Mutations in a nanobody designed against a bacterial histidine kinase

The site on this bacterial histidine kinase posed a problem of mixed chemistry. Its largely helical surface placed nonpolar side chains among aspartates, arginines and a lysine, so a binder had to cover greasy patches without stranding the neighbouring charges. All structures were computed, and every outcome was judged from the modelled interface rather than measured.

Target sequence, possibly a single domain of the kinase: MIVEFDRDLQDVLPRYLRGRQEDLGYLQLALTRKDFPSIEKISKRVADTAQKIGMTNLADIAKELVEHSMEHRQEECEAQVVKMRDFLTTVRPKFV

Starting nanobody sequence: QVQLVESGGGLVQAGGSLRLSCAASGRLLSLLNFGWFRQAPGKEREIVGAISSDSRTTYYADSVRGRVTISRDYAQNTVYLQMNSLKPEDTAVYYCAADPFYDLDQPDDESELVYWGQGTQVTVSS

The predicted pose of the binder on its target:
Amino acid sequence: MIVEFDRDLQDVLPRYLRGRQEDLGYLQLALTRKDFPSIEKISKRVADTAQKIGMTNLADIAKELVEHSMEHRQEECEAQVVKMRDFLTTVRPKFV
Amino acid sequence: QVQLVESGGGLVQAGGSLRLSCAASGRLLSLLNFGWFRQAPGKEREIVGAISSDSRTTYYADSVRGRVTISRDYAQNTVYLQMNSLKPEDTAVYYCAADPFYDLDQPDDESELVYWGQGTQVTVSS
């Protein structure tokens, strides 16, 4: 998936995406433990940081994950973490 | 891409005040969260305080709470650390650091702070 970003983000975006891969790992672990407080905390941070840099697809995925984690919706959380994984593995940043 | 330059350090008597400045230049300046850190001789670097990119969130370490204020001047791209009621234990090299992703909920975690100034010495005499 090609997503366009401001050229000024070129120096920070690769590092940002690596950090989100680490978050994905923590989310997957929290899912296996049904640790909804951790899912909520991590997903809120992902939503806020993604929004800050204009990565709205990731921000929207994470915002829904926050909502599902607050309601302890295990299956819905699992589905959103899959969407997050799919986005992070397929995103191809294009700087304009 | 971001350069930070601290200034305003020096020698001051206990009970005195200093204002440190951190001048920022480069790209993404409006996105930067800032932290002020200090390192006394023989000790690990520690958080002093932090301010978010929109200035709506601040953090102050317990050791300085009530004595310091962080503020930001967007026109000058400068962040200030106002220190009052200085004590000899405040003697340290003070650093500013910044990054768009620095987490003010974990202000002592330096892992997301990529941009650092050179440091400025503050010496508080008794």

Residues were numbered sequentially along each chain, without an antibody numbering scheme. In the starting model, binder L28 in CDR1 lay against target D8, L9 and V12, and F101 in CDR3 against target V12, Y16, T49 and I53. Binder L31, N33, S53 and P100 hydrogen-bonded to target K52, while D99 and E112 formed salt bridges with target R15. This design served as the initial running best.

L28Y/L31D was tested in CDR1, and predicted affinity for the target worsened greatly. L28 had covered target D8, L9 and V12, and L31 had lain along target K52, but the variant could not be placed reliably. Tyrosine may have been too bulky, or aspartate a poor replacement for a nonpolar contact; the pairing left this unresolved.

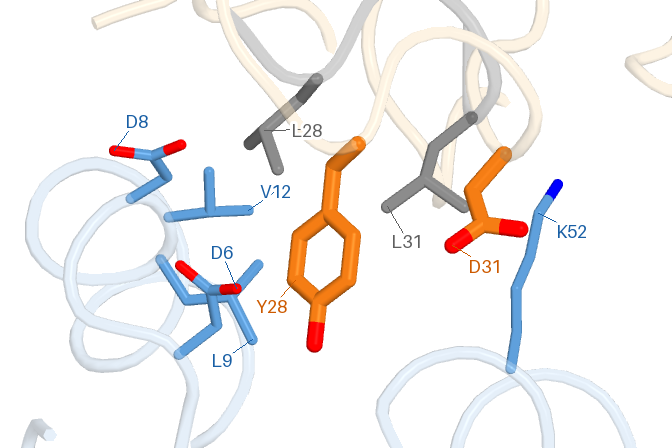
L28Y/L31D near target D6, D8, L9, V12 and K52, with old side chains in gray, new ones in orange and target residues in blue. In every panel, a dashed line is a polar contact in that particular model; the text counts only contacts that most of the models share.

With the running best as the baseline, L28I/F101W raised predicted affinity, and both mutations were carried forward. In CDR3, W101 kept the phenylalanine's contacts with target V12, Y16, T49 and I53 and added a hydrogen bond to the T49 backbone, which an indole NH can donate and a phenyl ring cannot. The pose shifted: I28 met target D6, D8 and L9, and binder R27 gained a salt bridge with D6 while approaching the like-charged R7. Binder L31 and V114 lost packing against target K52 and R15, respectively. Neither mutation could be credited alone.

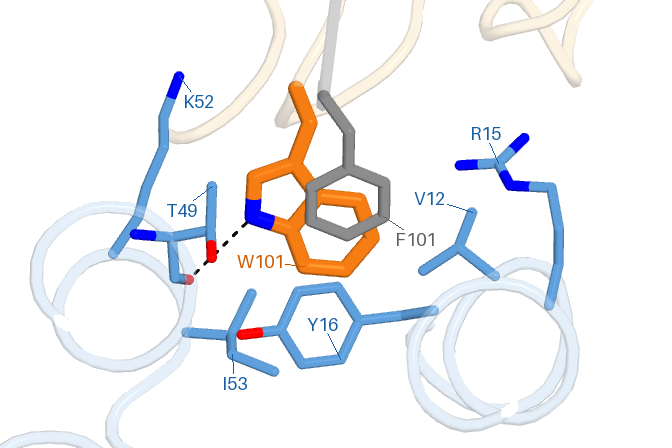
F101W among target V12, R15, Y16, T49, K52 and I53.

Swapping in E112F left an about equally good predicted binder, and the running best stood. This CDR3 position lost its salt bridge with target R15 but kept a backbone hydrogen bond to it. The ion pair apparently contributed little, as is common for charges exposed to water.

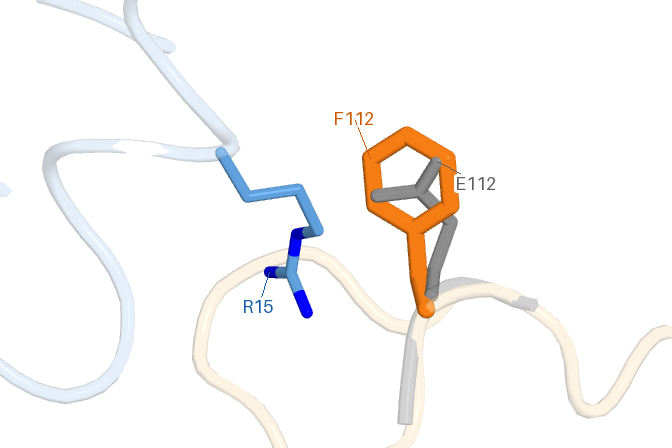
E112F beside target R15.

I28N was evaluated in CDR1, and modelled affinity fell sharply. Isoleucine had touched target D6, D8 and L9, whereas asparagine reached only D6, to which it hydrogen-bonded. The salt bridge from binder R27 to target D6 and the hydrogen bond from binder Y115 to target D11 also disappeared. The new polar contact seemed a poor exchange for nonpolar coverage of L9.

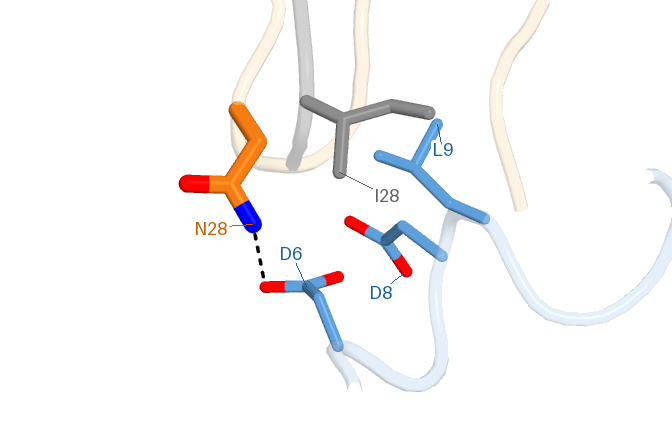
I28N beside target D6, D8 and L9.

Relative to the running best, S111G kept predicted affinity near baseline and was not retained. The CDR3 serine had only grazed target R15, and glycine made no consistent contact, so there was probably little to lose.

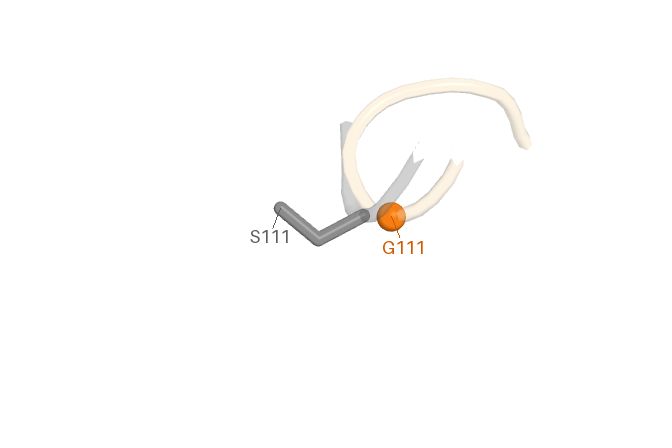
S111G, with no target residue close enough to be drawn.

Introducing W101M gave a much weaker predicted binder. Methionine still reached target Y16 and T49 but gave up V12, I53 and the hydrogen bond to the T49 backbone. Binder V114 and Y115 also lost interactions with target V12 and D11, respectively. Hydrophobicity alone seemed insufficient here, since a slender, flexible chain did not span the patch as either aromatic ring had.

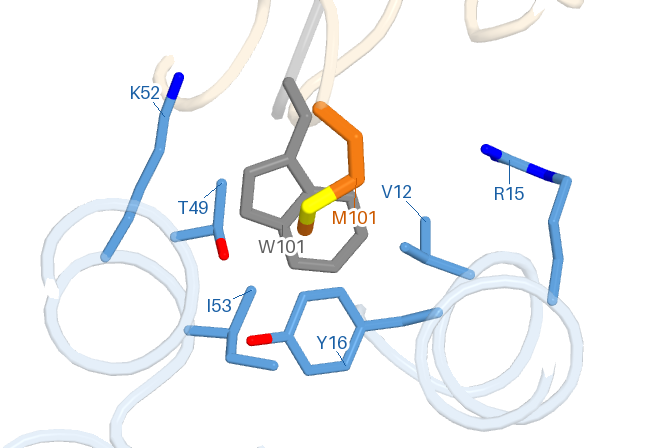
W101M among target V12, R15, Y16, T49, K52 and I53.

N33Q/Y115D was tested, and predicted affinity worsened greatly. N33 in CDR1 had hydrogen-bonded to target K52. Y115 in CDR3 had rested against target D11 and V12, with hydrogen bonds to D11 and the D8 backbone. No dependable bound arrangement emerged. Replacing that ring with a negative charge near target aspartates was a plausible cause, although the longer glutamine could have contributed.

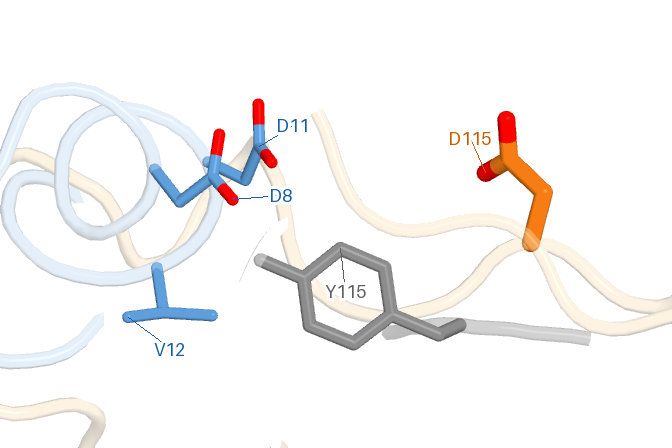
Y115D laid onto the earlier design's pose, near target D8, D11 and V12.

Against the running best, L31S/N33D in CDR1 lowered predicted affinity by a large margin. D33 turned the hydrogen bond with target K52 into a salt bridge, but S31 lost the backbone hydrogen bond to that lysine and scarcely reached it. Binder R27 left target R7 and bonded to the target V96 backbone. The smaller residue 31 may have loosened the loop, or the new charge may have been costly to desolvate.

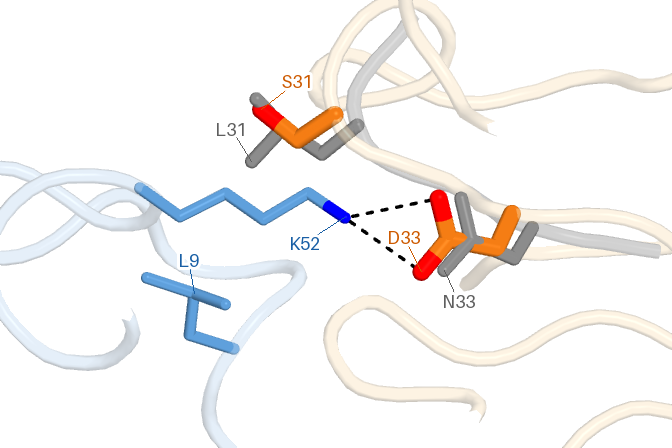
L31S/N33D near target L9 and K52.

Substituting Y115T produced a far weaker predicted binder, whose position on the target was uncertain. Threonine retained a hydroxyl but was presumably too short to reproduce the tyrosine's bonds to target D8 and D11 or its coverage of V12. This single mutation showed that the position was sensitive even without an added charge.

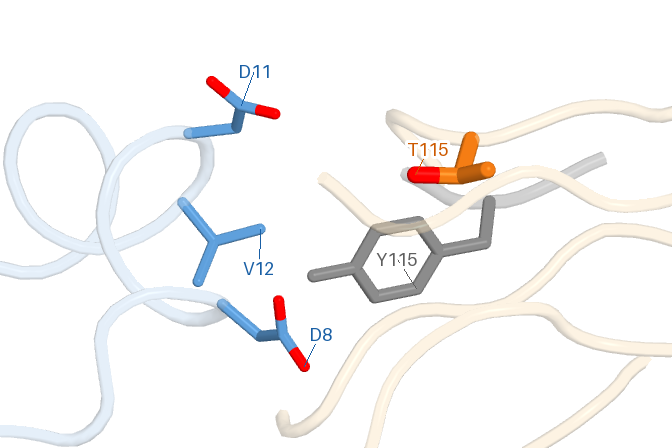
Y115T near target D8, D11 and V12.

P100G was examined in CDR3, and computed affinity dropped steeply. Proline had contacted target V12 while its backbone hydrogen-bonded to target K52; the glycine variant yielded no trustworthy complex. Glycine removed both a nonpolar ring and a backbone restraint, which may have left the adjacent W101 poorly positioned.

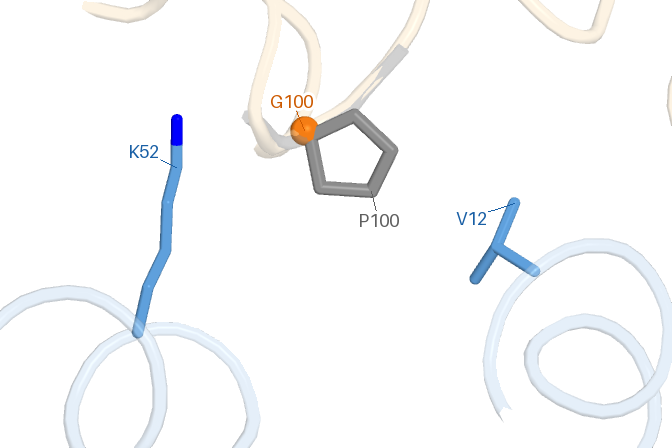
P100G laid onto the earlier design's pose, near target V12 and K52.

Compared with the running best, L31I/S53N held predicted affinity at about baseline and was not carried forward. I31 kept the backbone hydrogen bond to target K52 and added packing against it. In CDR2, N53 touched and hydrogen-bonded to the same lysine, which serine had only brushed. These additional contacts did not explain the unchanged outcome.

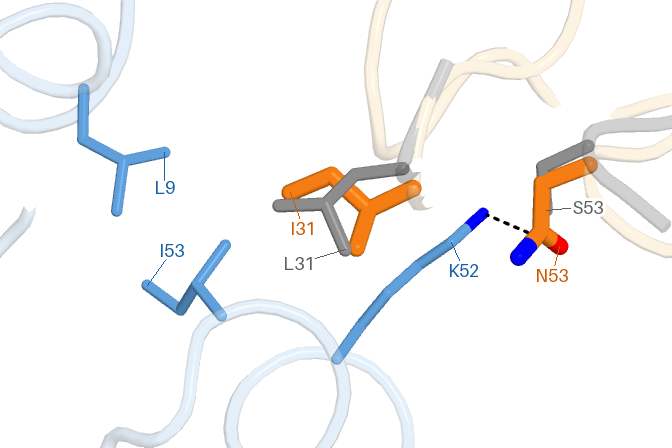
L31I/S53N near target L9, K52 and I53.

Swapping in P100L left a much weaker predicted binder. Leucine reached target Y16 and I53 but lost proline's contact with V12 and its backbone bond to K52. In CDR1, binder R27 and I28 lost packing against target D6, and R27 gained a salt bridge with D8. Together with the glycine result, this suggested that proline's shape and rigidity mattered more than nonpolar bulk.

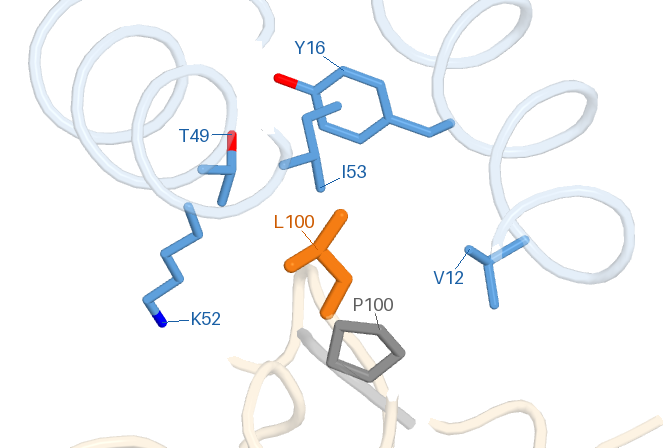
P100L among target V12, Y16, T49, K52 and I53.

I28R was tested, and predicted affinity worsened greatly. Despite the nearby aspartates, arginine formed no salt bridge, touching target D6 while abandoning D8 and L9. Binder V2, R27 and W101 gained contacts, but hydrogen bonds from binder N33 to target K52 and from Y115 to target D11 were lost. As with asparagine, a polar side chain appeared ill suited to the surface around L9.

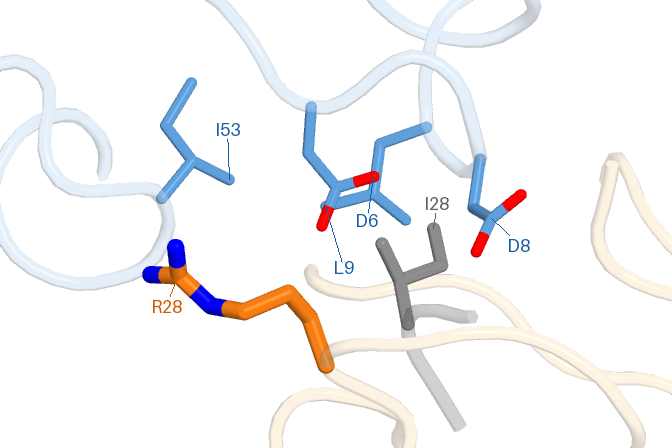
I28R near target D6, D8, L9 and I53.

With the running best as the baseline, V114Y in CDR3 raised predicted affinity and was carried forward. Valine had touched only target V12, whereas tyrosine extended over D11 as well. The broader ring probably covered more of the helix. The salt bridge from binder E112 to target R15 was lost, consistent with its apparent dispensability in E112F.

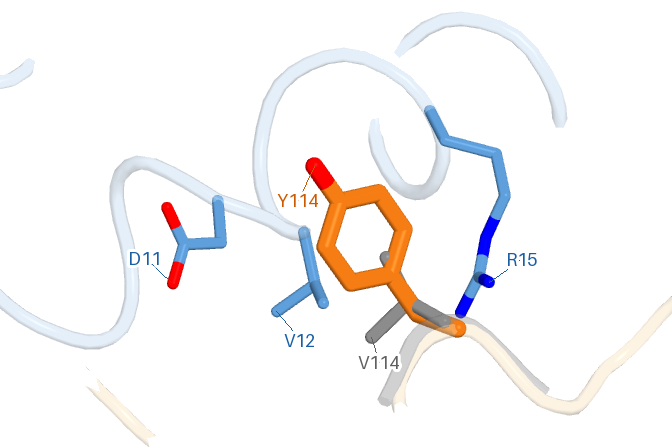
V114Y beside target D11, V12 and R15.

Introducing R27T in CDR1 gave a weaker predicted binder. Arginine had lain across target D6, R7 and D8 and formed a salt bridge with D6. Threonine kept only the backbone hydrogen bond to D8, and binder Q1 lost its own bond to that residue. Arginine's reach and charge pairing apparently outweighed any repulsion from target R7.

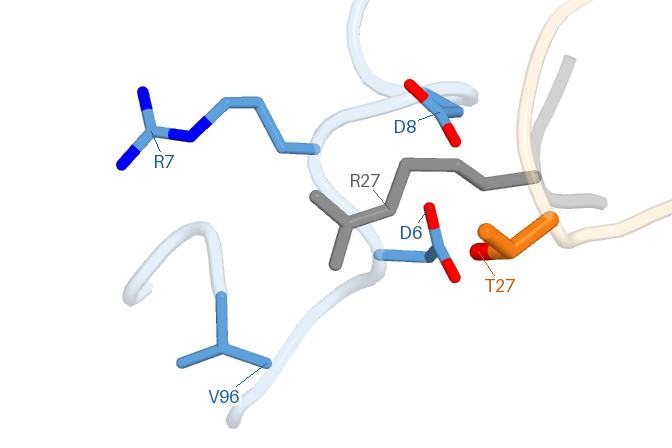
R27T near target D6, R7, D8 and V96.

P100K/Y115F was evaluated in CDR3, and modelled affinity fell sharply, with no well-defined binding mode. Lysine replaced the proline that had met target V12 and K52, while phenylalanine lacked the hydroxyl available for bonding to target D8 and D11. Because other substitutions of P100 had been damaging alone, the value of that hydroxyl remained undetermined.

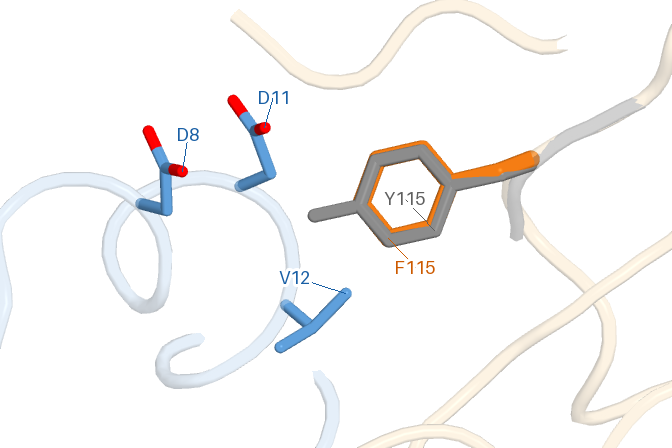
Y115F laid onto the earlier design's pose, near target D8, D11 and V12.

Relative to the running best, I28L/Y114D greatly lowered predicted affinity, and the complex could not be modelled with confidence. I28 had contacted target D6, D8 and L9, and Y114 had covered target D11 and V12. Leucine had been accommodated in the starting design, making a negative charge beside D11 the likelier cause, although it was not tested alone.

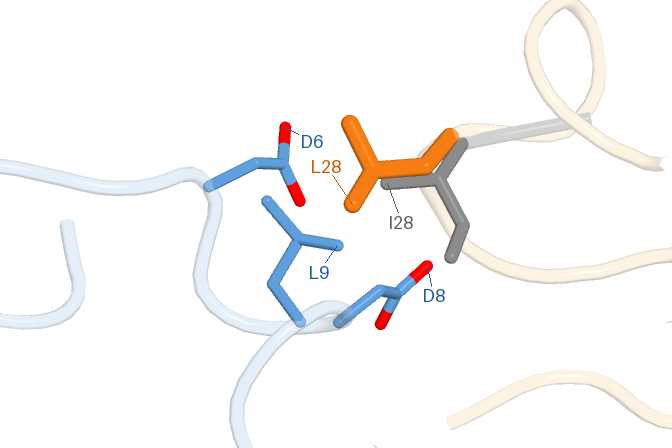
I28L laid onto the earlier design's pose, near target D6, D8 and L9.

Substituting Y114F/Y115S produced a far weaker predicted binder with no reliable placement. Both tyrosines had covered target D11 and V12. Phenylalanine preserved a ring at 114, whereas serine removed the ring and long reach at 115. The Y115T result pointed to the latter change, without establishing that F114 was harmless.

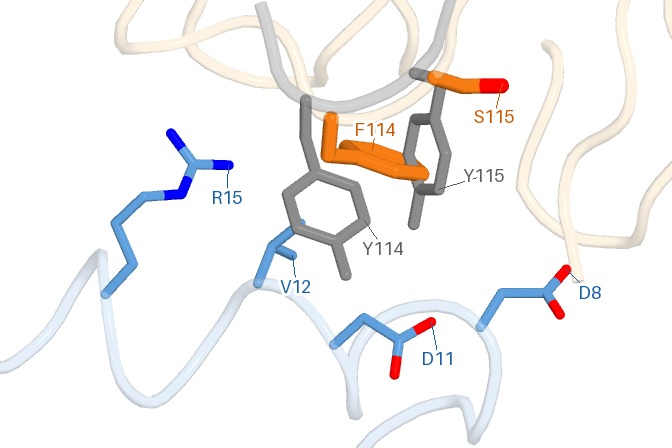
Y114F/Y115S near target D8, D11, V12 and R15.

The best design overall carried L28I/F101W/V114Y. Its interface was modelled with confidence, and its predicted affinity was far better than that of the starting nanobody.

Final nanobody sequence: QVQLVESGGGLVQAGGSLRLSCAASGRILSLLNFGWFRQAPGKEREIVGAISSDSRTTYYADSVRGRVTISRDYAQNTVYLQMNSLKPEDTAVYYCAADPWYDLDQPDDESELYYWGQGTQVTVSS

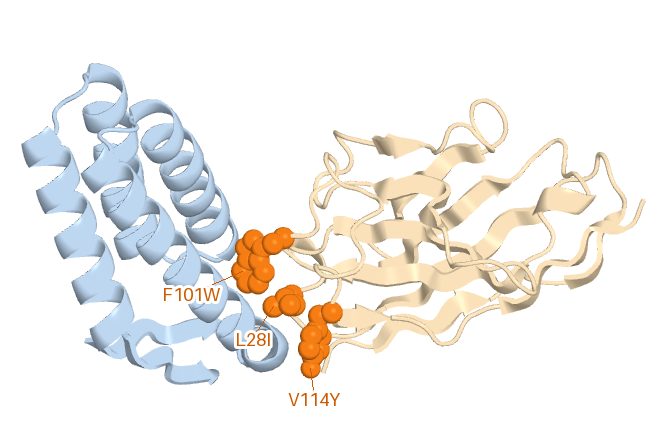
The final complex, with the target in pale blue, the binder in pale orange and side chains that differ from the start as orange spheres.

For this target, the predictions favored an interface built around target V12. In CDR3, they favored proline at 100, a broad aromatic at 101 spanning target V12, Y16, T49 and I53, and tyrosines at 114 and 115 over target D11 and V12. In CDR1, they favored a branched aliphatic residue at 28 against target L9 and arginine at 27 paired with target D6. Hydrogen bonds to target K52 and the salt bridge from binder D99 to target R15 were retained, but added contacts with K52 brought no predicted gain, and binder positions 111 and 112 tolerated the substitutions tried. The predictions disfavored polar residues at 28, replacement of P100, and shorter or nonaromatic side chains at 27, 101 and 115. On the weaker evidence of paired mutations, they also disfavored acidic residues facing target D8 and D11.